The target was the CBM20 domain of glucoamylase ARB_02327-1 from Arthroderma benhamiae, a module of the starch-binding family. Its site combined exposed loops with an adjoining patch of strands, and the binder was an antibody Fv.

Target sequence: TALPTKNNVRFRLLATTQVGEDVFLVGSIPELGSWDVKKAVPLNADIYADNCHQWYVDIELPTAVAFEYKFIRKRGGEVVWEQDPNRKYTVPQTCGVSGAIKRDTWR

Starting Fv: VH: QVQLVQSGAEVKKPGASVKVSCKASGYTFTSYFLNWMRQAPGQGLEWMGWIIVKDGKTKYADKFQGRVTFTLDTSISTAYMELSRLRSDDTAVYYCARGGHTLHSPFYYWGQGTLVTVSS VL: DVVMTQSPLSLPVTLGQPASISCRSSQSVVSDFGVNYLHWYLQKPGQSPQLLIYKVSKRFSGVPDRFSGSGSGTDFTLKISRVEAEDVGVYYCMQNTHRPWTFGQGTKLEIK

Here is the predicted structure of the unmutated complex.
């Protein structure tokens, strides 16, 4: 009857971006690339709309582990990091219920 | 609802130019890529290029570079594709299609197509 | 240019039976960040193409769940679990990982 060690997380980011930009998630844990931009997790913009500039990614992450992360943008081959400070999160550990949403807005 | 309405069929002589329009409605015209494709009679689909509506930047397939120009009139939410120095193998149905916000998006919505016939 | 090869080119199917269409690319369509930008369109007779499946397996809004996609790298499959009369038309795969964007030659699905 051990608690789940992993959970599915939707990272949802509201960010106004230029057409053709890509957005990525990078963070302190291996699942988020251990701060290596080359291992960053791409976000999806397939529901990005005029009245809701939504980016998202669904990813399974370890529960009960505090980690830090940032979003980055790619513009014409250059990487633009989100400003300091790093964002922080601990994935909830819940019995019998999976899924969490982390809601962010680009600053 | 998203709609792309294209201009009507055209008959052209070799050497002429054609300009096909694509009027967008039901979405913010400047937020997405717009792609152009063509389909020769009885044939498959061929990508011609894209335009970023916000800033007018274009990318043309090499095959059409030098003969095709994409332009915009954002005041009426309309895109145009002009193909010059027409020849008979340019006879095709031309389509505009709205892509997404990112480069690798599929073509979510298509215009109805515009038949261009090039004959002498 | 990435060549997309579909098989079969002609696919007669009895109503209610399954159908399967293969799409193979001449080089991997996996992007630098592990995403396969492989999409499927249906062009019904007399109509413009319409999106069915994008990024291999995601169904576009309004597409029935009898359509499914799978595959990775260079080898992709579209399946229809039970073919209906409205499914008649030409199916195209498309990759847009590598410019220029390229389509398969099409698979014409017909009812026997």
């Amino acid at each position: 009857t051990a608690l789940p060690t992993k959970n599915n997380v939707r990272f949802r980011l509201l960010a106004t971006t230029q057409v053709g930009e890509d957005v990525f998630l990078v963070g302190s844990i291996p699942e988020l690339g251990s701060w290596d931009v080359k291992k960053a997790v791409p976000l999806n913009a397939d529901i990005y709309a005029d009245n809701c500039h939504q980016w998202y990614v669904d990813i399974e992450l370890p529960t009960a582990v505090a980690f830090e992360y940032k979003f980055i943008r790619k513009r014409g081959g250059e990487v633009v990091w989100e400003q300091d400070p790093n964002r922080k999160y601990t994935v909830p550990q819940t019995c019998g219920v999976s899924g969490a949403i982390k809601r962010d807005t680009w600053r | 609802q998203v709609q792309l309405v294209q201009s009507g069929a055209e008959v052209k002589k070799p050497g002429a130019s054609v300009k096909v329009s694509c009027k967008a409605s039901g979405y913010t015209f400047t937020s997405y890529f717009l792609n152009w494709m063509r389909q020769a009679p009885g044939q498959g689909l061929e990508w011609m290029g894209w335009i970023i509506v916000k800033d007018g930047k274009t990318k043309y397939a090499d095959k059409f570079q030098g003969r095709v120009t994409f332009t915009l009139d954002t005041s009426i939410s309309t895109a145009y594709m002009e193909l010059s120095r027409l020849r008979s193998d340019d006879t095709a149905v031309y389509y505009c299609a709205r892509g997404g916000h990112t480069l690798h998006s599929p073509f979510y919505y298509w215009g109805q197509g515009t038949l261009v016939t090039v004959s002498s | 240019d990435v060549v997309m090869t579909q098989s079969p080119l002609s696919l007669p199917v009895t109503l209610g039976q399954p159908a399967s269409i293969s799409c193979r690319s001449s080089q991997s369509v996996v992007s630098d960040f592990g995403v396969n930008y492989l999409h499927w369109y249906l062009q019904k007779p007399g109509q413009s193409p319409q999106l069915l499946i994008y990024k291999v397996s995601k169904r576009f809004s309004g597409v029935p769940d009898r359509f499914s996609g799978s595959g990775s790298g260079t080898d992709f499959t579209l399946k229809i679990s039970r073919v209906e009369a409205e499914d008649v038309g030409v199916y195209y795969c498309m990759q847009n990982t590598h410019r220029p964007w390229t389509f398969g030659q099409g698979t014409k699905l017909e009812i026997k």

All structures and binding outcomes here were predicted by computation, and none was measured. Numbering is sequential along each chain; antibody residues are marked VH or VL, and unmarked residues belong to the target.

The first step paired VL p.Tyr54Asp with VL p.Lys58Met. The tyrosine had packed against and hydrogen-bonded to Asp46, while the lysine had bonded to Tyr56. Predicted binding was stronger, and this became the current lead. The aspartate made no stable contact, the methionine rested on Asn44, and VL Asp32 gained a salt bridge to Lys74. The benefit may have come from the Fv settling differently.

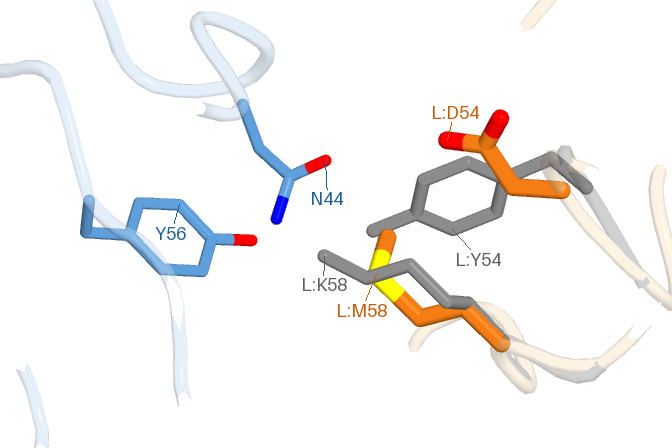
VL p.Tyr54Asp and p.Lys58Met near Asn44 and Tyr56, with old side chains gray, new ones orange and target residues blue. Throughout, dashed lines are the polar contacts of just the one model drawn; the discussion ignores those that don't recur across predictions.

Next, VH p.Phe29Asn replaced a CDR-H1 residue that had no lasting target contact. The design scored far above the current lead and took its place. The asparagine hydrogen-bonded to the backbone of Tyr48 and Asp50 and lay against Ala49, while VH Thr30 gained bonds to Asp50. A small amide apparently fastened the two loops together as a phenyl ring could not, outweighing a lost bond from VH Tyr32 to Tyr48.

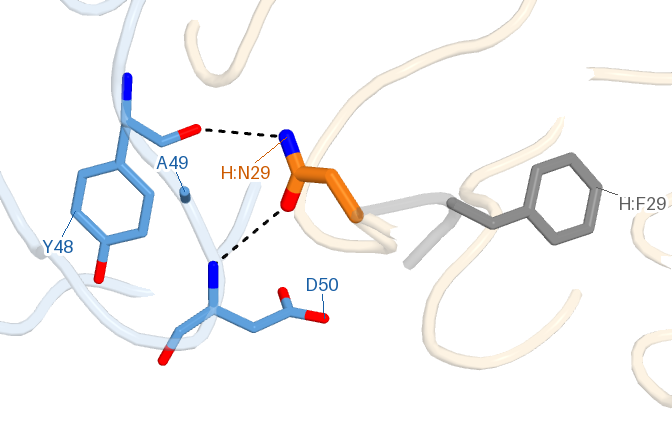
VH p.Phe29Asn beside Tyr48, Ala49 and Asp50.

The third step combined VH p.Phe33Leu, where the ring had covered Val19 and Gly20, with VH p.Leu103Phe, where the leucine had grazed Gly20. Predicted binding hardly moved, so neither was kept. VH Leu33 held only Val19 and VH Phe103 took over Gly20, plausibly an even trade.

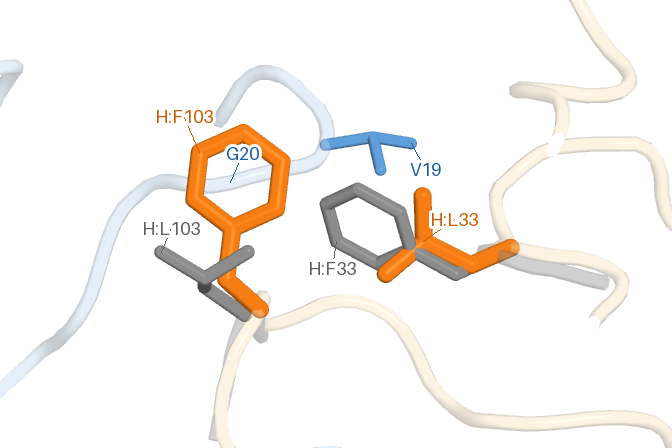
VH p.Phe33Leu and p.Leu103Phe near Val19 and Gly20.

Both replacements were then repeated with VH p.Tyr108Lys and VL p.Met58Lys, whose old residues had leaned on Asp46 and Asn44, respectively. This set scored slightly above the current lead, and all four were carried forward. VH Phe103 now reached Arg75 too, and VH Thr102 met Glu21, although both lysines only brushed the target. Looser contacts at those lysines perhaps let CDR-H3 seat better, but no single replacement could be credited.

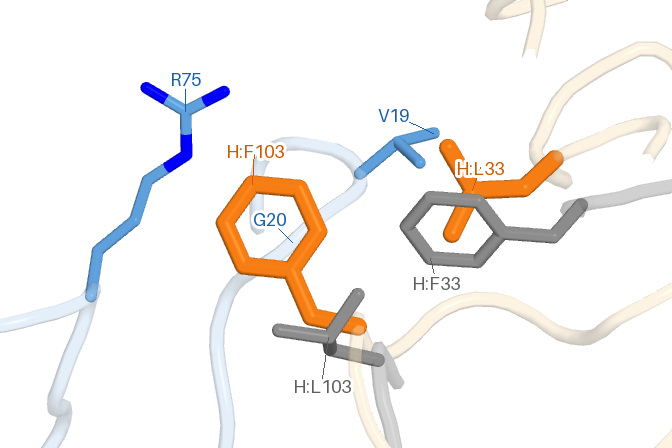
VH p.Leu103Phe and p.Phe33Leu with Val19, Gly20 and Arg75.

The fifth step brought VH p.Asn29Phe, p.Thr102Arg and p.Phe103Leu, plus VL p.His98Tyr. The asparagine had held the Asp50 loop, the threonine Glu21, Asp22 and Trp55, and the phenylalanine Gly20 and Arg75; the histidine had no regular partner. Predicted binding was far weaker. The arginine formed a salt bridge with Asp22, but the bonds from VH positions 29 and 30 vanished. Given the second step, that loss was the likeliest cause.

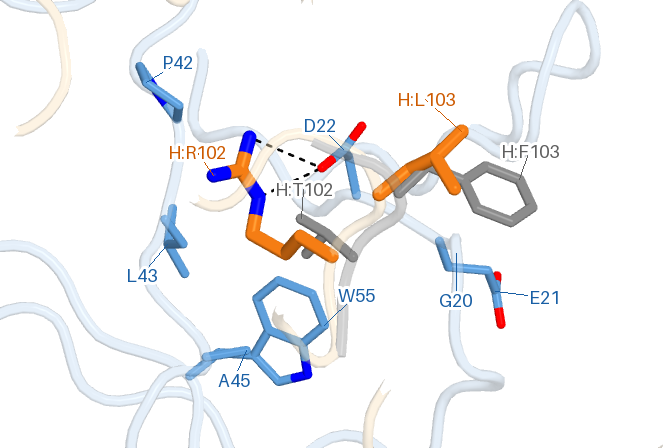
VH p.Thr102Arg and p.Phe103Leu near Gly20, Glu21, Asp22 and Trp55.

VH p.Thr102Arg and p.Phe103Leu were next joined by VH p.Leu33Phe and p.Lys108Asp, at positions touching Val19 and, lightly, Asp46. The result scored level with the current lead, which stayed. The arginine again paired with Asp22, VH Phe33 regained Gly20, and the aspartate found no partner. Arginine thus seemed tolerable, at least in this company.

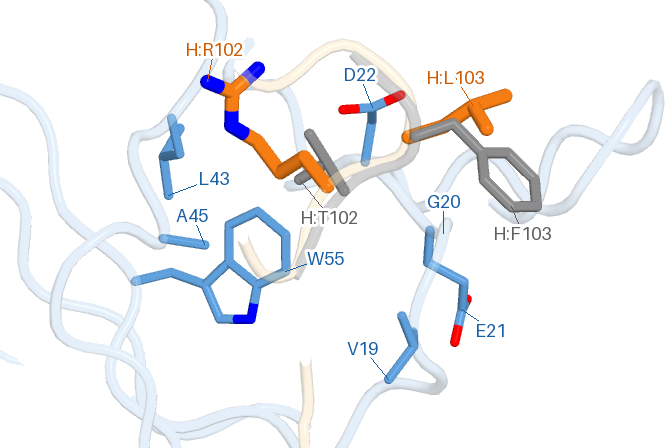
VH p.Thr102Arg and p.Phe103Leu among Val19, Gly20, Asp22 and Trp55.

The seventh step made VH p.Ser31Tyr and VL p.Phe33Leu. The serine had touched Tyr48 and bonded to Asp50; the phenylalanine had nestled among Phe24, Val37, Ile72, Lys74 and Val79. Predicted binding weakened. The tyrosine packed along the Asp50 loop, but VH Asn29 and VH Thr30 each lost a bond there, and the leucine fell short of Val79. Either crowding in CDR-H1 or poorer hydrophobic filling could have been responsible.

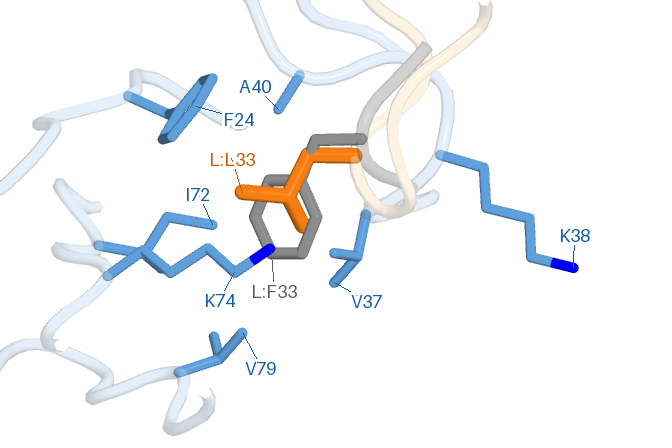
VL p.Phe33Leu amid Phe24, Val37, Ile72, Lys74 and Val79.

VH p.Ser31Lys then changed that serine alone, beside Tyr48 and Asp50. It scored below the current lead. A salt bridge to Asp50 replaced the serine's hydrogen bonds, and VH Asn29 lost its bond to the Asp50 backbone. Close hydrogen-bond geometry seemed to matter more here than opposite charge.

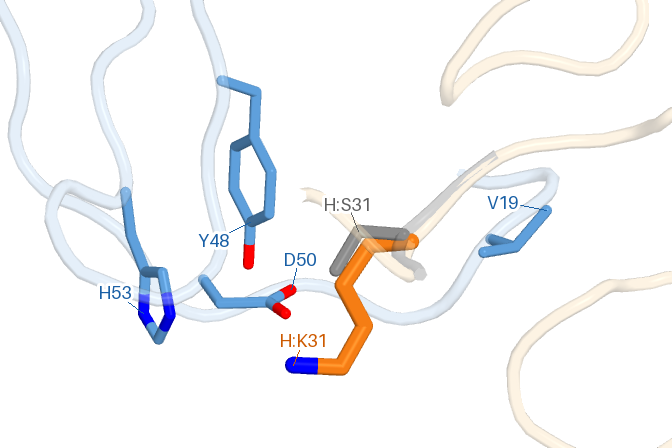
VH p.Ser31Lys with Val19, Tyr48, Asp50 and His53.

In the ninth step, VH p.Thr102His replaced the threonine lying against Glu21, Asp22 and Trp55. Much weaker binding was predicted. The histidine bonded to Asp22 and kept Trp55, yet VH Asn29 lost both bonds to the target backbone and VH Phe103 left Arg75. Since arginine had seemed tolerable, the rigid ring, more than size alone, may have shifted the pose.

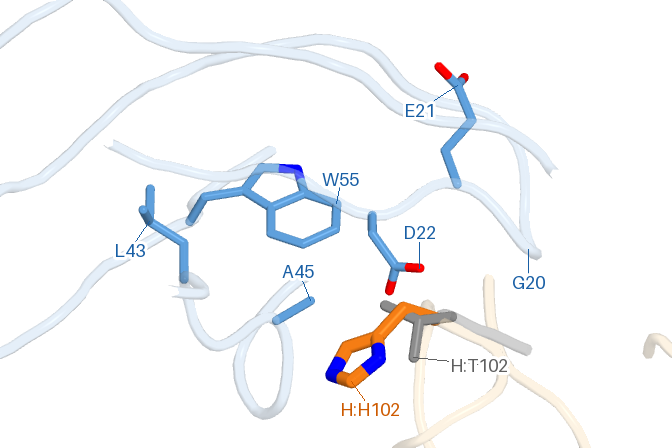
VH p.Thr102His beside Glu21, Asp22 and Trp55.

Then came VH p.Gly99Ala, at a glycine without steady contacts, and VH p.Phe103Leu, at the ring spanning Gly20 and Arg75. The pair scored below the current lead. The alanine gained no contact and the leucine kept only Gly20. Lost packing on Arg75 or a methyl group constraining CDR-H3 could explain it.

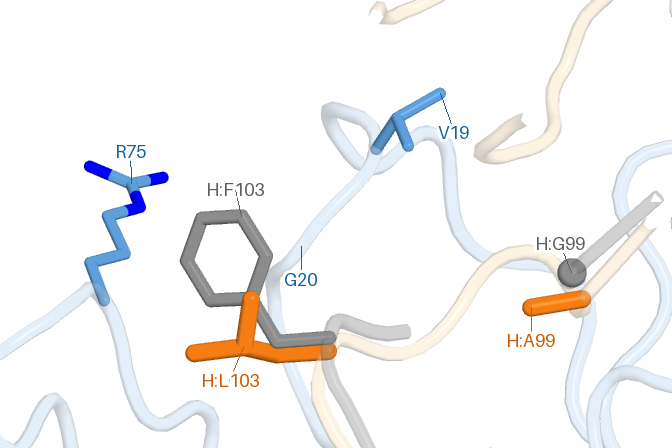
VH p.Gly99Ala and p.Phe103Leu with Val19, Gly20 and Arg75.

The eleventh step combined VH p.Thr30Arg, p.Leu33Met and p.Ile52Trp with VL p.Lys58Asn. The threonine had bonded to Asp50, the leucine and isoleucine had touched Val19, and the lysine had skimmed Asn44 and Tyr56. Predicted binding fell sharply. Val19 stayed covered, but the arginine scarcely reached Asp50, and VH Asn29, VH Ser31 and VH His101 each lost a hydrogen bond. Added bulk may have unseated both loops, despite a new salt bridge from VH Lys54 to Asp50.

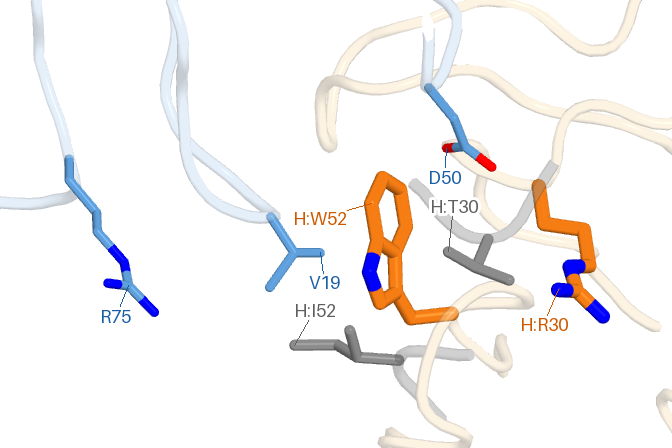
VH p.Ile52Trp and p.Thr30Arg with Val19, Asp50 and Arg75.

VH p.Leu33Val next shortened a side chain resting on Val19. It scored about the same and was not adopted. The valine still reached Val19, while VH Phe103 exchanged Arg75 for Val19, suggesting that this patch accepted several hydrophobic shapes.

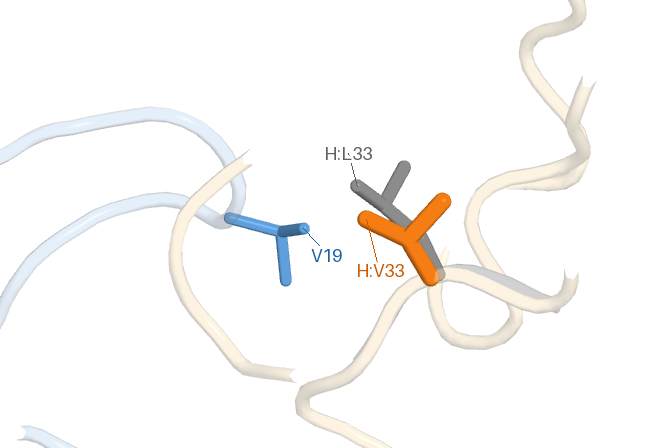
VH p.Leu33Val beside Val19.

The thirteenth step joined VH p.Ser31Lys, at the serine bonded to Asp50, with VH p.Lys108Tyr, at the lysine grazing Asp46. Predicted binding was weaker. The tyrosine packed on Asp46 and the new lysine paired with Asp50, but VH Asn29 again lost a bond. The resemblance to the eighth step pointed to the replacement of the serine.

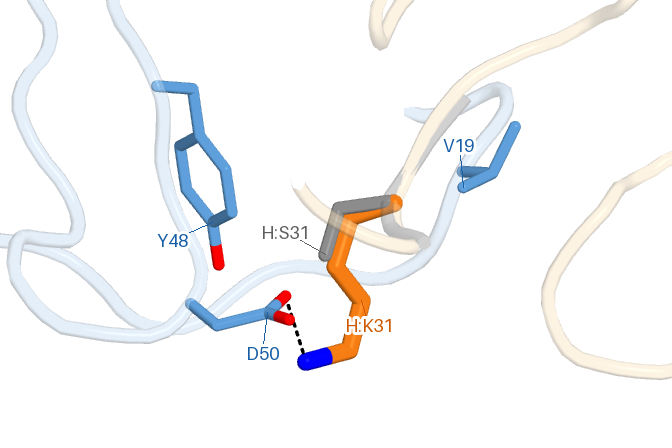
VH p.Ser31Lys near Val19, Tyr48 and Asp50.

VH p.Thr30Lys altered a residue that had bonded to Asp50 through both backbone and side chain. Predicted binding was essentially unchanged, and the current lead stood. The lysine kept only the backbone bond and VH Asn29 lost its bond to Asp50, losses perhaps offset by a new bond from VH Lys108 to the Asp46 backbone.

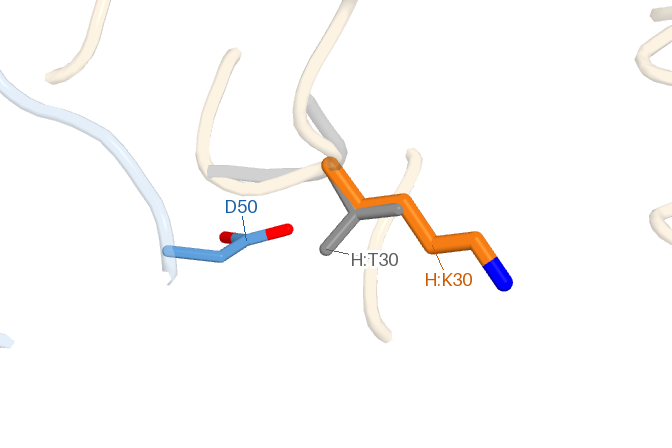
VH p.Thr30Lys beside Asp50.

The best design was therefore that of the fourth step, which scored far above the start and had a confidently predicted interface. It carried VH p.Phe29Asn, p.Phe33Leu, p.Leu103Phe and p.Tyr108Lys, with VL p.Tyr54Asp.

Final Fv: VH: QVQLVQSGAEVKKPGASVKVSCKASGYTNTSYLLNWMRQAPGQGLEWMGWIIVKDGKTKYADKFQGRVTFTLDTSISTAYMELSRLRSDDTAVYYCARGGHTFHSPFKYWGQGTLVTVSS VL: DVVMTQSPLSLPVTLGQPASISCRSSQSVVSDFGVNYLHWYLQKPGQSPQLLIDKVSKRFSGVPDRFSGSGSGTDFTLKISRVEAEDVGVYYCMQNTHRPWTFGQGTKLEIK

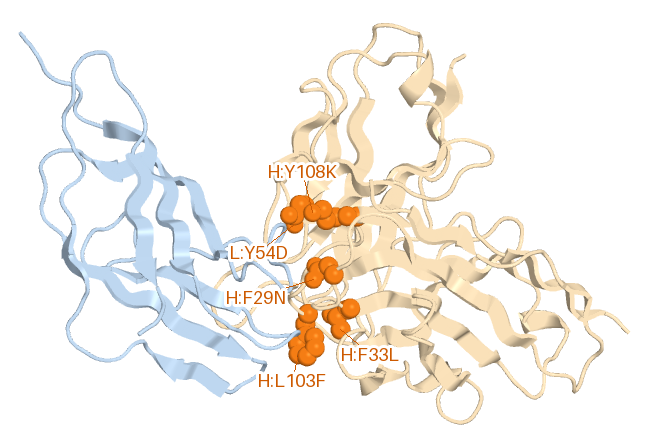
The final complex, with the target pale blue, the binder pale orange and side chains differing from the start as orange spheres.

Above all, the predictions favored small polar side chains against the Tyr48 to Asp50 loop: asparagine at VH 29 and serine at VH 31, with threonine or lysine at VH 30. Around Val19 and Gly20 they favored moderate hydrophobic residues at VH 33 and 52, threonine at VH 102 and, less certainly, phenylalanine at VH 103. VH His101, never varied, bonded to Thr17, Gln18 and Gly20, while aromatic VL Phe33 filled the Phe24 patch and acidic VL Asp32 paired with Lys74. The choices to avoid were phenylalanine at VH 29, long side chains at VH 31 and histidine at VH 102. New salt bridges did not rescue predicted binding in designs that lost CDR-H1 hydrogen bonds to the Asp50 loop from the best design.